Interviewer: The starting design is a 75-residue minibinder against a putative bacterial 3-methyladenine DNA glycosylase.

The target sequence is: MPRSWFARSALIVARELLGKYLVRRYRGRTIAAMITEVEAYTGPEDLASHAARGRRTARTAVMFGPAGRWYVYFTYGMHWLVNIVAGREGHPAAVLIRGVEGVSGPARVARTFRIAGSFTDMPANRRSGLWIEDRGVRVSRIVRGPRVGVGYAGAVWAKKPYRFMVSSVESDSASAPFFFDAESKKNNTLSRRRAHSRS

The starting binder is: MRELTREELDEIEDYVYDKEFEEQMEFLKENYMKPGYPPGEYSGPNNPLVPNMDPYKFAKKFRKLRKELIEKAAK

Predicted structure:
């Protein structure tokens, strides 16, 4: 996906990420899975955001930068969490990837794709080795709900329905979520069956 | 400089990934996992008050480390 695709409101980017594929080049092969759950952090008004009230710190500075850049941070839960910057430059918005097909939980997504902090400020493109693809999957139903673990944002912002989840897809778009390259490792946890991507 | 094999590149990638985790764990142990501090208290994955290393400096450091390891192995 080009940078301009991410340079839209975090709510639009979050909804449209559902059904797109998270793709990682790792160990000379490509790991890919359909994105199934995301959360939007919409801007300085969003009290759940790291950049709430325009808070610009060393940690949040990437959110104010160009859209389509990764923001990967480490939590007290001892896990990496993967975010993509959205919106116009100077407007601090991002989307958290919480799940892909076969992998539920944002920490497990980062671990499964071998994503760590060195991806921060890298563009979401093939050259970086971590990117987003449209593979023609049509999401037919989306469920919305409150974000997870944002109670510190207060009653109004903690209840915003800014978490988006795939409920169903068109049956003909259900391609295999993982695949091997030319060389396959014995039952690698990141690739349990051959997947084809003809995009 | 020679081109590295896939196996050599994989070893470097795995080493750097593990070092990224180790450095974050060291930071947490030194700053927040002290005797008497309960580790089971969650603030959630999105809590903006969680102190953290500078993510730009962190990312630059480990991208540099990867580059240096590649160059060393290619000699």
């Amino acid at each position: 996906m080009p940078r301009s695709w991410f340079a839209r409101s975090a709510l639009i980017v979050a909804r449209e990420l559902l059904g797109k594929y998270l793709v990682r080049r790792y160990r000379g092969r490509t790991i890919a899975a359909m994105i199934t759950e995301v959360e939007a952090y919409t801007g300085p008004e969003d009290l759940a955001s790291h950049a709430a009230r325009g808070r610009r710190t060393a940690r949040t500075a990437v959110m104010f930068g160009p859209a389509g850049r990764w923001y990967v941070y480490f939590t007290y839960g001892m896990h990496w969490l993967v975010n993509i910057v959205a919106g116009r430059e100077g407007h601090p918005a991002a989307v958290l990837i919480r799940g892909v097909e076969g992998v539920s939980g944002p920490a497990r997504v980062a671990r499964t794709f071998r994503i760590a902090g060195s991806f921060t400020d890298m563009p979401a493109n093939r050259r970086s080795g971590l990117w987003i693809e449209d593979r023609g999957v049509r999401v037919s139903r989306i469920v919305r709900g409150p974000r997870v673990g944002v109670g510190y944002a207060g009653a109004v912002w903690a209840k915003k329905p800014y978490r988006f989840m795939v409920s169903s897809v068109e049956s003909d778009s259900a391609s295999a979520p993982f695949f091997f390259d030319a060389e396959s490792k014995k039952n690698n946890t990141l690739s349990r069956r051959r997947a084809h991507s003809r995009s | 400089m020679r081109e590295l094999t896939r196996e050599e590149l994989d070893e470097i990638e795995d080493y750097v990934y593990d070092k990224e985790f180790e450095e974050q764990m060291e930071f947490l142990k030194e700053n927040y996992m002290k005797p008497g501090y309960p580790p089971g208290e969650y603030s959630g994955p999105n809590n903006p008050l969680v102190p953290n290393m500078d993510p730009y400096k962190f990312a630059k450091k480990f991208r540099k480390l990867r580059k240096e390891l590649i160059e060393k192995a290619a000699k």

How does it sit?

Designer: All the complexes here are modelled, so both structures and binding outcomes are predictions, not measurements. The binder's first helix runs from target Y26 and R27, past A116 and S118, to a hydrophobic patch around F74 and W80. A long loop reaches target Y76 and Y152, and the second helix lies against target A58 to V62 and S118 to M122. Each trial is compared with the best design so far, the parent sequence.

Interviewer: Binder S43, in the loop, has no steady target contact. Would the S43→D variant bind more weakly than the parent sequence, or more strongly?

Designer: Probably neither; the predictions are roughly equal. The aspartate only grazes target Y76, apparently too little to matter, and S43 stays.

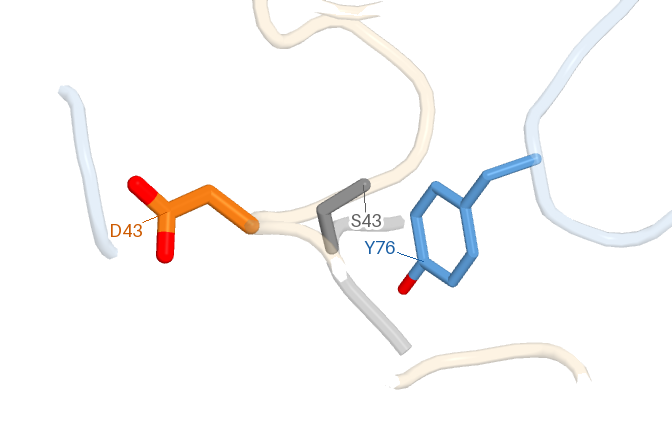
S43→D beside target Y76, with the old side chain gray, the new one orange and target residues blue. The close-ups each come from a single predicted structure, whose polar contacts are dashed; a bond that most other predictions lack is treated as absent in the text.

Interviewer: On the first helix, binder D14 hydrogen-bonds to target Y26 and forms a salt bridge with R27. Which word fits binding after D14→A, stronger or weaker?

Designer: Weaker, by prediction. The variant has no reliable placement on the target. Alanine can make neither polar interaction, which probably explains the loss.

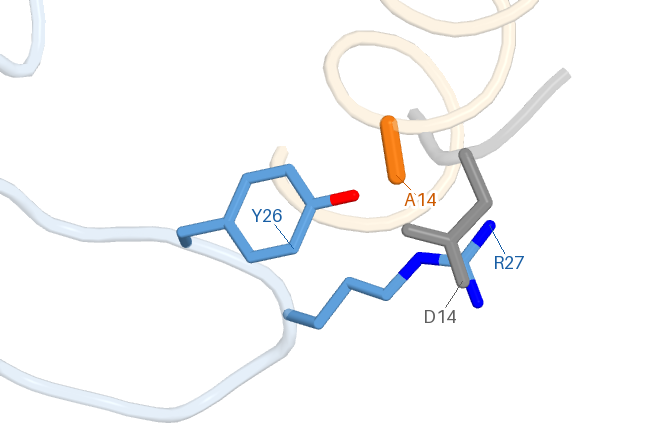
D14→A with target Y26 and R27.

Interviewer: Binder P55, early in the second helix, rests against target A58 and R59. What's the verdict on P55→Q?

Designer: Neutral, with predicted binding about unchanged. The binder shifts and glutamine meets target Y73 instead. That looks like an even trade of contacts, and the parent sequence stands.

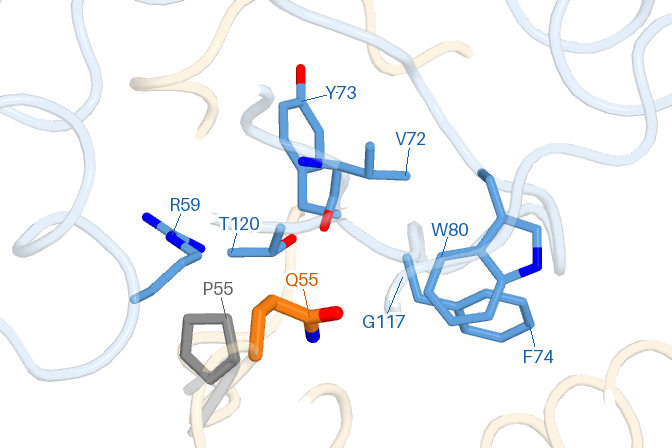
P55→Q among target R59, Y73, F74 and T120.

Interviewer: In the first helix, binder D10 leans on target R27, and binder Q24 on target F74 and W80. True or false: with D10→I and Q24→F together, binding stays about equal?

Designer: False; the variant is predicted to bind worse, and its position is uncertain. Losing an acid beside arginine could hurt, as could crowding the aromatic patch, but this trial cannot separate the two.

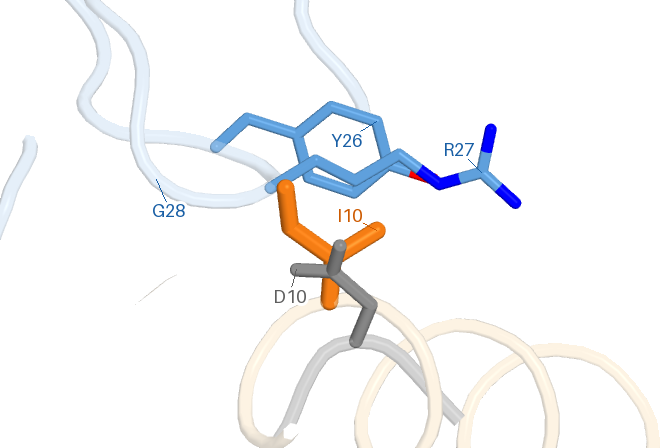
D10→I near target Y26, R27 and G28, with the variant laid onto the earlier design's pose.

Interviewer: Return to binder P55, against target A58 and R59. Rank P55→Y against the parent sequence: which binds more strongly?

Designer: The variant, by a large predicted margin, and it becomes the parent sequence. The binder shifts, and tyrosine fits against target R59, Y73 and T120 while hydrogen-bonding to the backbone of F74. Since glutamine gives no gain, the benefit probably comes from the ring and its hydroxyl more than from removing proline.

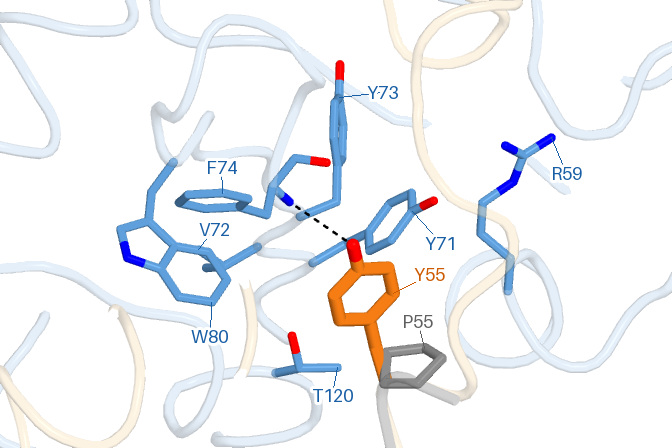
P55→Y among target R59, Y71, Y73, F74 and T120.

Interviewer: Binder M53, in the loop, only brushes target A58 and R59. If M53→D went in, would the complex be more or less stable?

Designer: Far less stable in the prediction, with no dependable pose. Such light contacts don't explain so large a loss. Perhaps methionine supports the loop's shape in a way a short, charged side chain cannot.

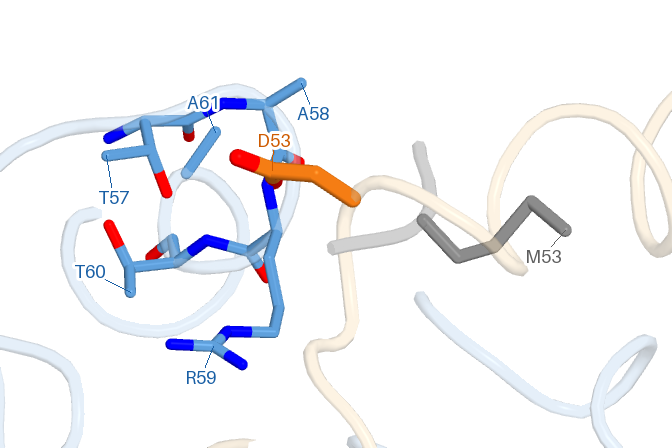
M53→D near target A58 and R59, with the variant laid onto the earlier design's pose.

Interviewer: On the second helix, binder Y56 lies against target A61, V62 and D121. Would Y56→L bind more weakly or more strongly?

Designer: More strongly, the prediction says, so it is carried forward. Leucine touches the same residues, leaving no new partner to explain the gain. A smaller, nonpolar side chain may simply sit more comfortably there.

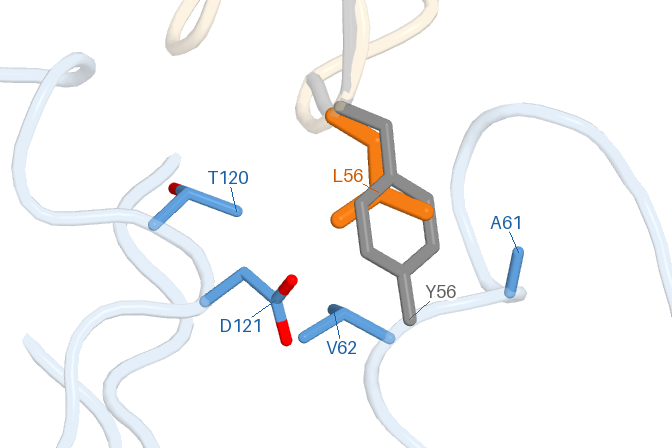
Y56→L with target A61, V62, T120 and D121.

Interviewer: Further along, binder F58 contacts target W80 and G117. Binder R63 hydrogen-bonds to the target backbone at S118 and T120 and touches M122. Stronger or weaker with F58→T plus R63→Y?

Designer: Much weaker, as computed, and no convincing pose emerges. Threonine probably gives up aromatic packing, while tyrosine is unlikely to reproduce arginine's hydrogen bonds. Either mutation, or both, could be responsible.

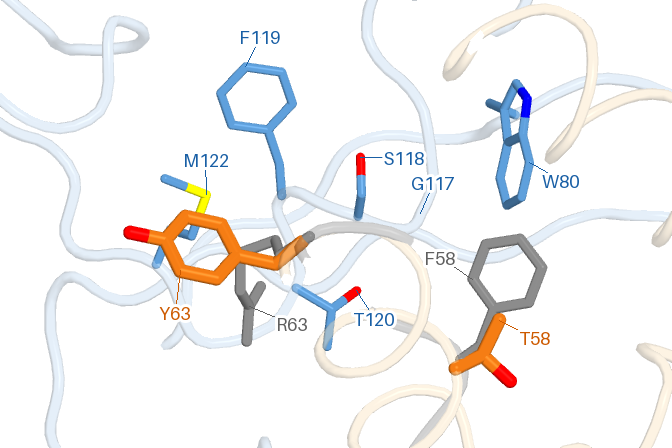
F58→T and R63→Y with target W80, G117, S118, T120 and M122.

Interviewer: Binder F62, on the same helix, just grazes target S118. What's the verdict on F62→M?

Designer: Favourable: predicted binding improves, and M62 joins the parent sequence. Methionine also hardly reaches S118. Elsewhere, binder D14 gains packing against target Y26 while other contacts drop away, so the interface offers no clear explanation.

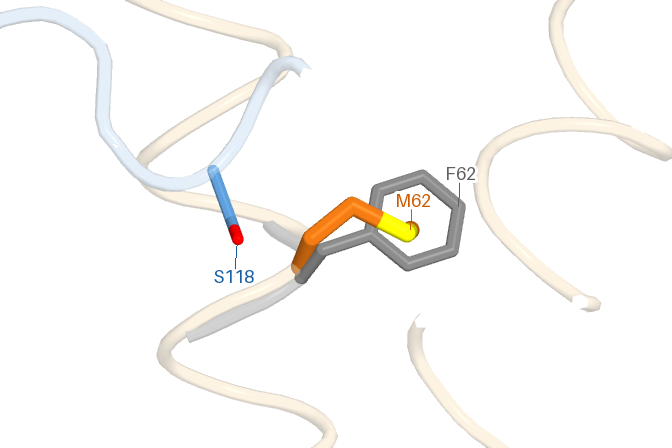
F62→M beside target S118.

Interviewer: Binder S43 still lacks a steady partner. Suppose I claim that S43→G and the parent sequence bind about equally. True or false?

Designer: True, according to the prediction, so serine remains. Glycine makes only glancing contact with target Y152. With aspartate also neutral, this loop position seems to contribute little.

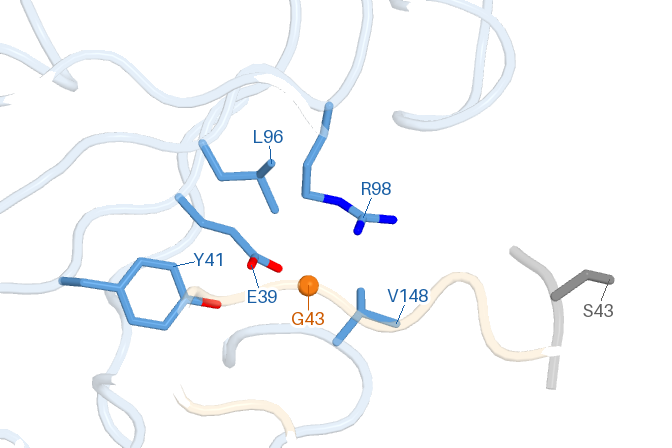
S43→G with target E39, Y41, L96, R98 and V148, with the old binder laid onto the new pose.

Interviewer: Binder M53 still skims target A58 and R59. Which binds more strongly, M53→E or the parent sequence?

Designer: The parent sequence is predicted to. Glutamate skims the same residues without forming a salt bridge to R59, and contacts elsewhere rearrange. Both acids fare worse than methionine, suggesting that this part of the loop dislikes negative charge despite the nearby arginine.

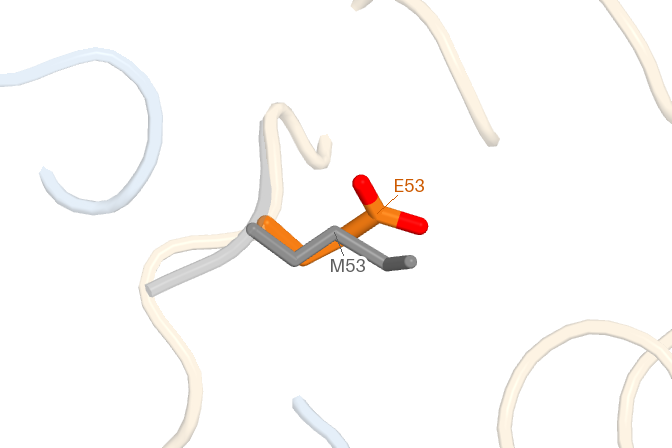
M53→E, with no target residue close enough to be drawn.

Interviewer: Binder loop residues Y32 and Y42 both press on target Y76. With Y32→P and Y42→M, would the complex be more or less stable?

Designer: More stable, as modelled, and both are kept. P32 has only slight contact with target Y76, and M42 with target Y152. However, binder M33 now lies against Y76, and the backbone of binder N31 hydrogen-bonds to it. The loop may settle better around that tyrosine, though neither mutation can be credited alone.

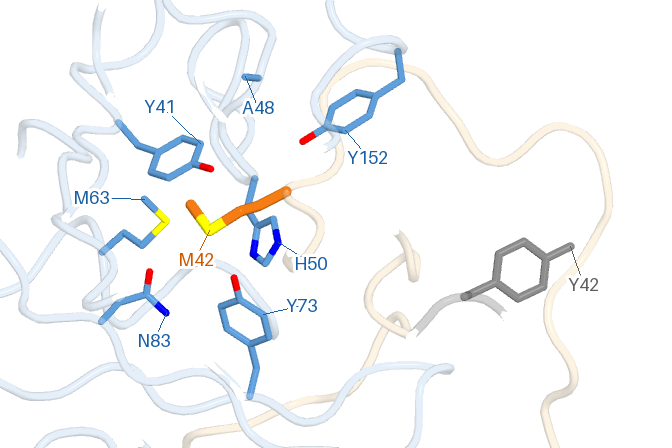
Y42→M near target H50, Y73 and Y152, with the old binder laid onto the new pose.

Interviewer: Binder E20, on the first helix, sits against target W80, A116 and S118. It hydrogen-bonds to the backbone of G117 and S118, and to the S118 side chain. Would E20→D bind more weakly or more strongly?

Designer: Far more weakly, by prediction. Aspartate keeps the backbone bonds but loses the packing and side-chain bond with S118, while binder F58 loses its packing on target W80 and G117. The charge is unchanged, so glutamate's extra reach is probably what matters.

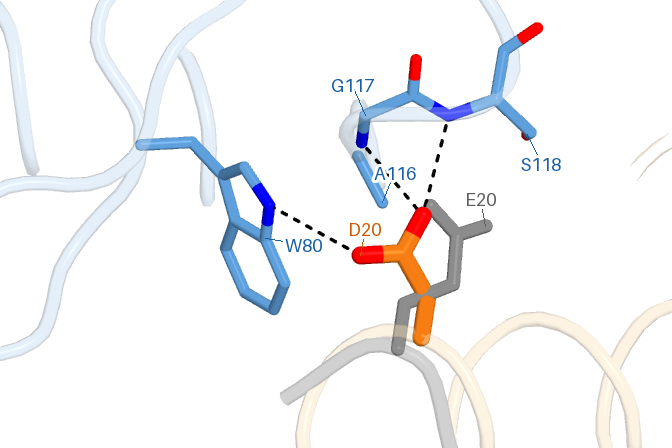
E20→D with target W80, A116, G117 and S118.

Interviewer: Take that same glutamate, bonded to target G117 and S118. Which word fits E20→F, stronger or weaker?

Designer: Weaker, by a wide computed margin, with no trustworthy placement. Phenylalanine's side chain cannot form those hydrogen bonds, and having target W80 nearby apparently doesn't compensate. E20 stays.

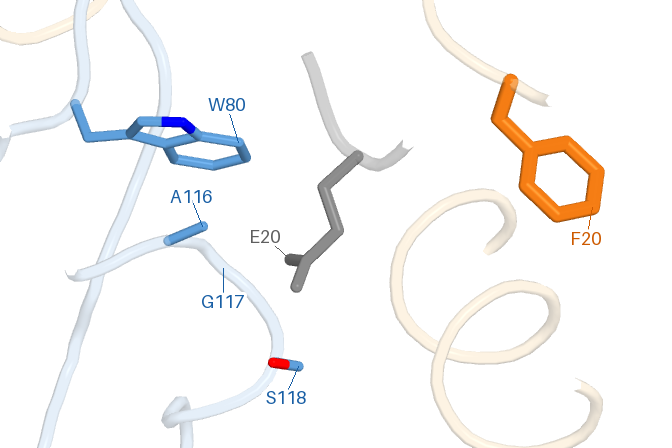
E20→F near target W80, A116, G117 and S118, with the variant laid onto the earlier design's pose.

Interviewer: Binder L56 contacts target A61, V62 and D121. What's the verdict on L56→P?

Designer: Neutral; expected binding is about the same, and leucine is retained. Proline rests on target T120 instead. It is often tolerated in a helix's first turn, and the result fits a preference here for nonpolar residues smaller than tyrosine.

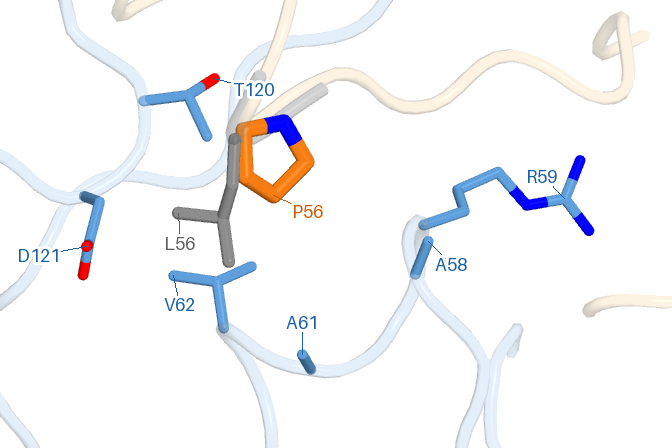
L56→P with target A61, V62, T120 and D121.

Interviewer: In the loop, binder M33 lies against target Y76. True or false: M33→Q binds about as well as the parent sequence?

Designer: True, as predicted, and M33 stays. Glutamine keeps the contact with Y76, suggesting that a polar side chain can serve here too.

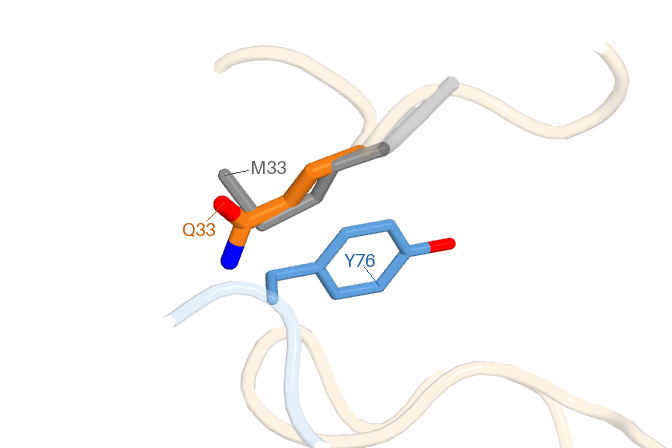
M33→Q beside target Y76.

Interviewer: With binder M33 still on target Y76, how does M33→V rank against the parent sequence?

Designer: They look equivalent in the predictions, so the parent sequence stands. The binder shifts, but valine still meets Y76. That contact seems to accept quite different shapes.

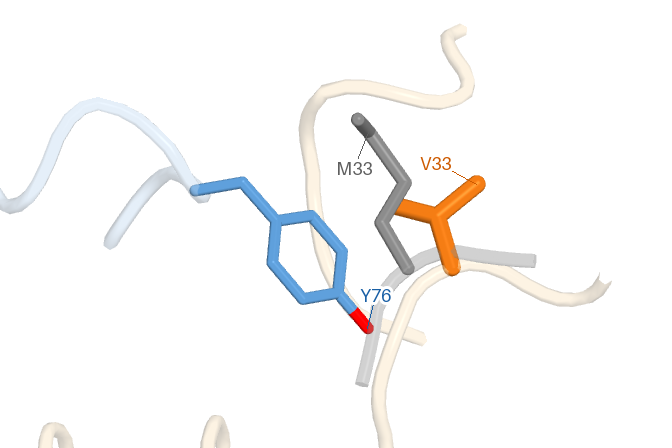
M33→V beside target Y76.

Interviewer: Which design is best overall?

Designer: The one carrying Y32→P, Y42→M, P55→Y, Y56→L and F62→M. It is predicted to bind far better than the start, with a confidently modelled interface.

Its sequence is: MRELTREELDEIEDYVYDKEFEEQMEFLKENPMKPGYPPGEMSGPNNPLVPNMDYLKFAKKMRKLRKELIEKAAK

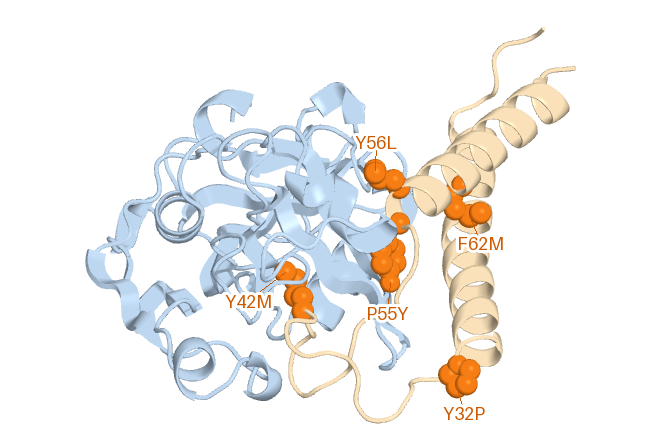
The whole final complex, with the target pale blue, the binder pale orange and side chains that differ from the start as orange spheres.

Interviewer: So what does this target want from a binder?

Designer: The predictions favor tyrosine at binder position 55, nestled against target R59, Y71 and Y73 and bonded to the F74 backbone. They favor glutamate at 20, long enough to engage target G117 and S118 fully, and aspartate at 14, facing target Y26 and R27. Binder F21, M25 and L28 provide hydrophobic cover for target F74, though no trial tests them.

They also favor a compact nonpolar residue at binder position 56, methionine over phenylalanine at 62, and P32 with M42 in the loop that meets target Y76. Binder positions 33 and 43 look tolerant.

The predictions argue against acids at binder position 53, shortening E20 or making it aromatic, and trimming D14 to alanine. They also favor keeping binder D10 and Q24, and especially F58 and R63, although that evidence comes only from paired mutations.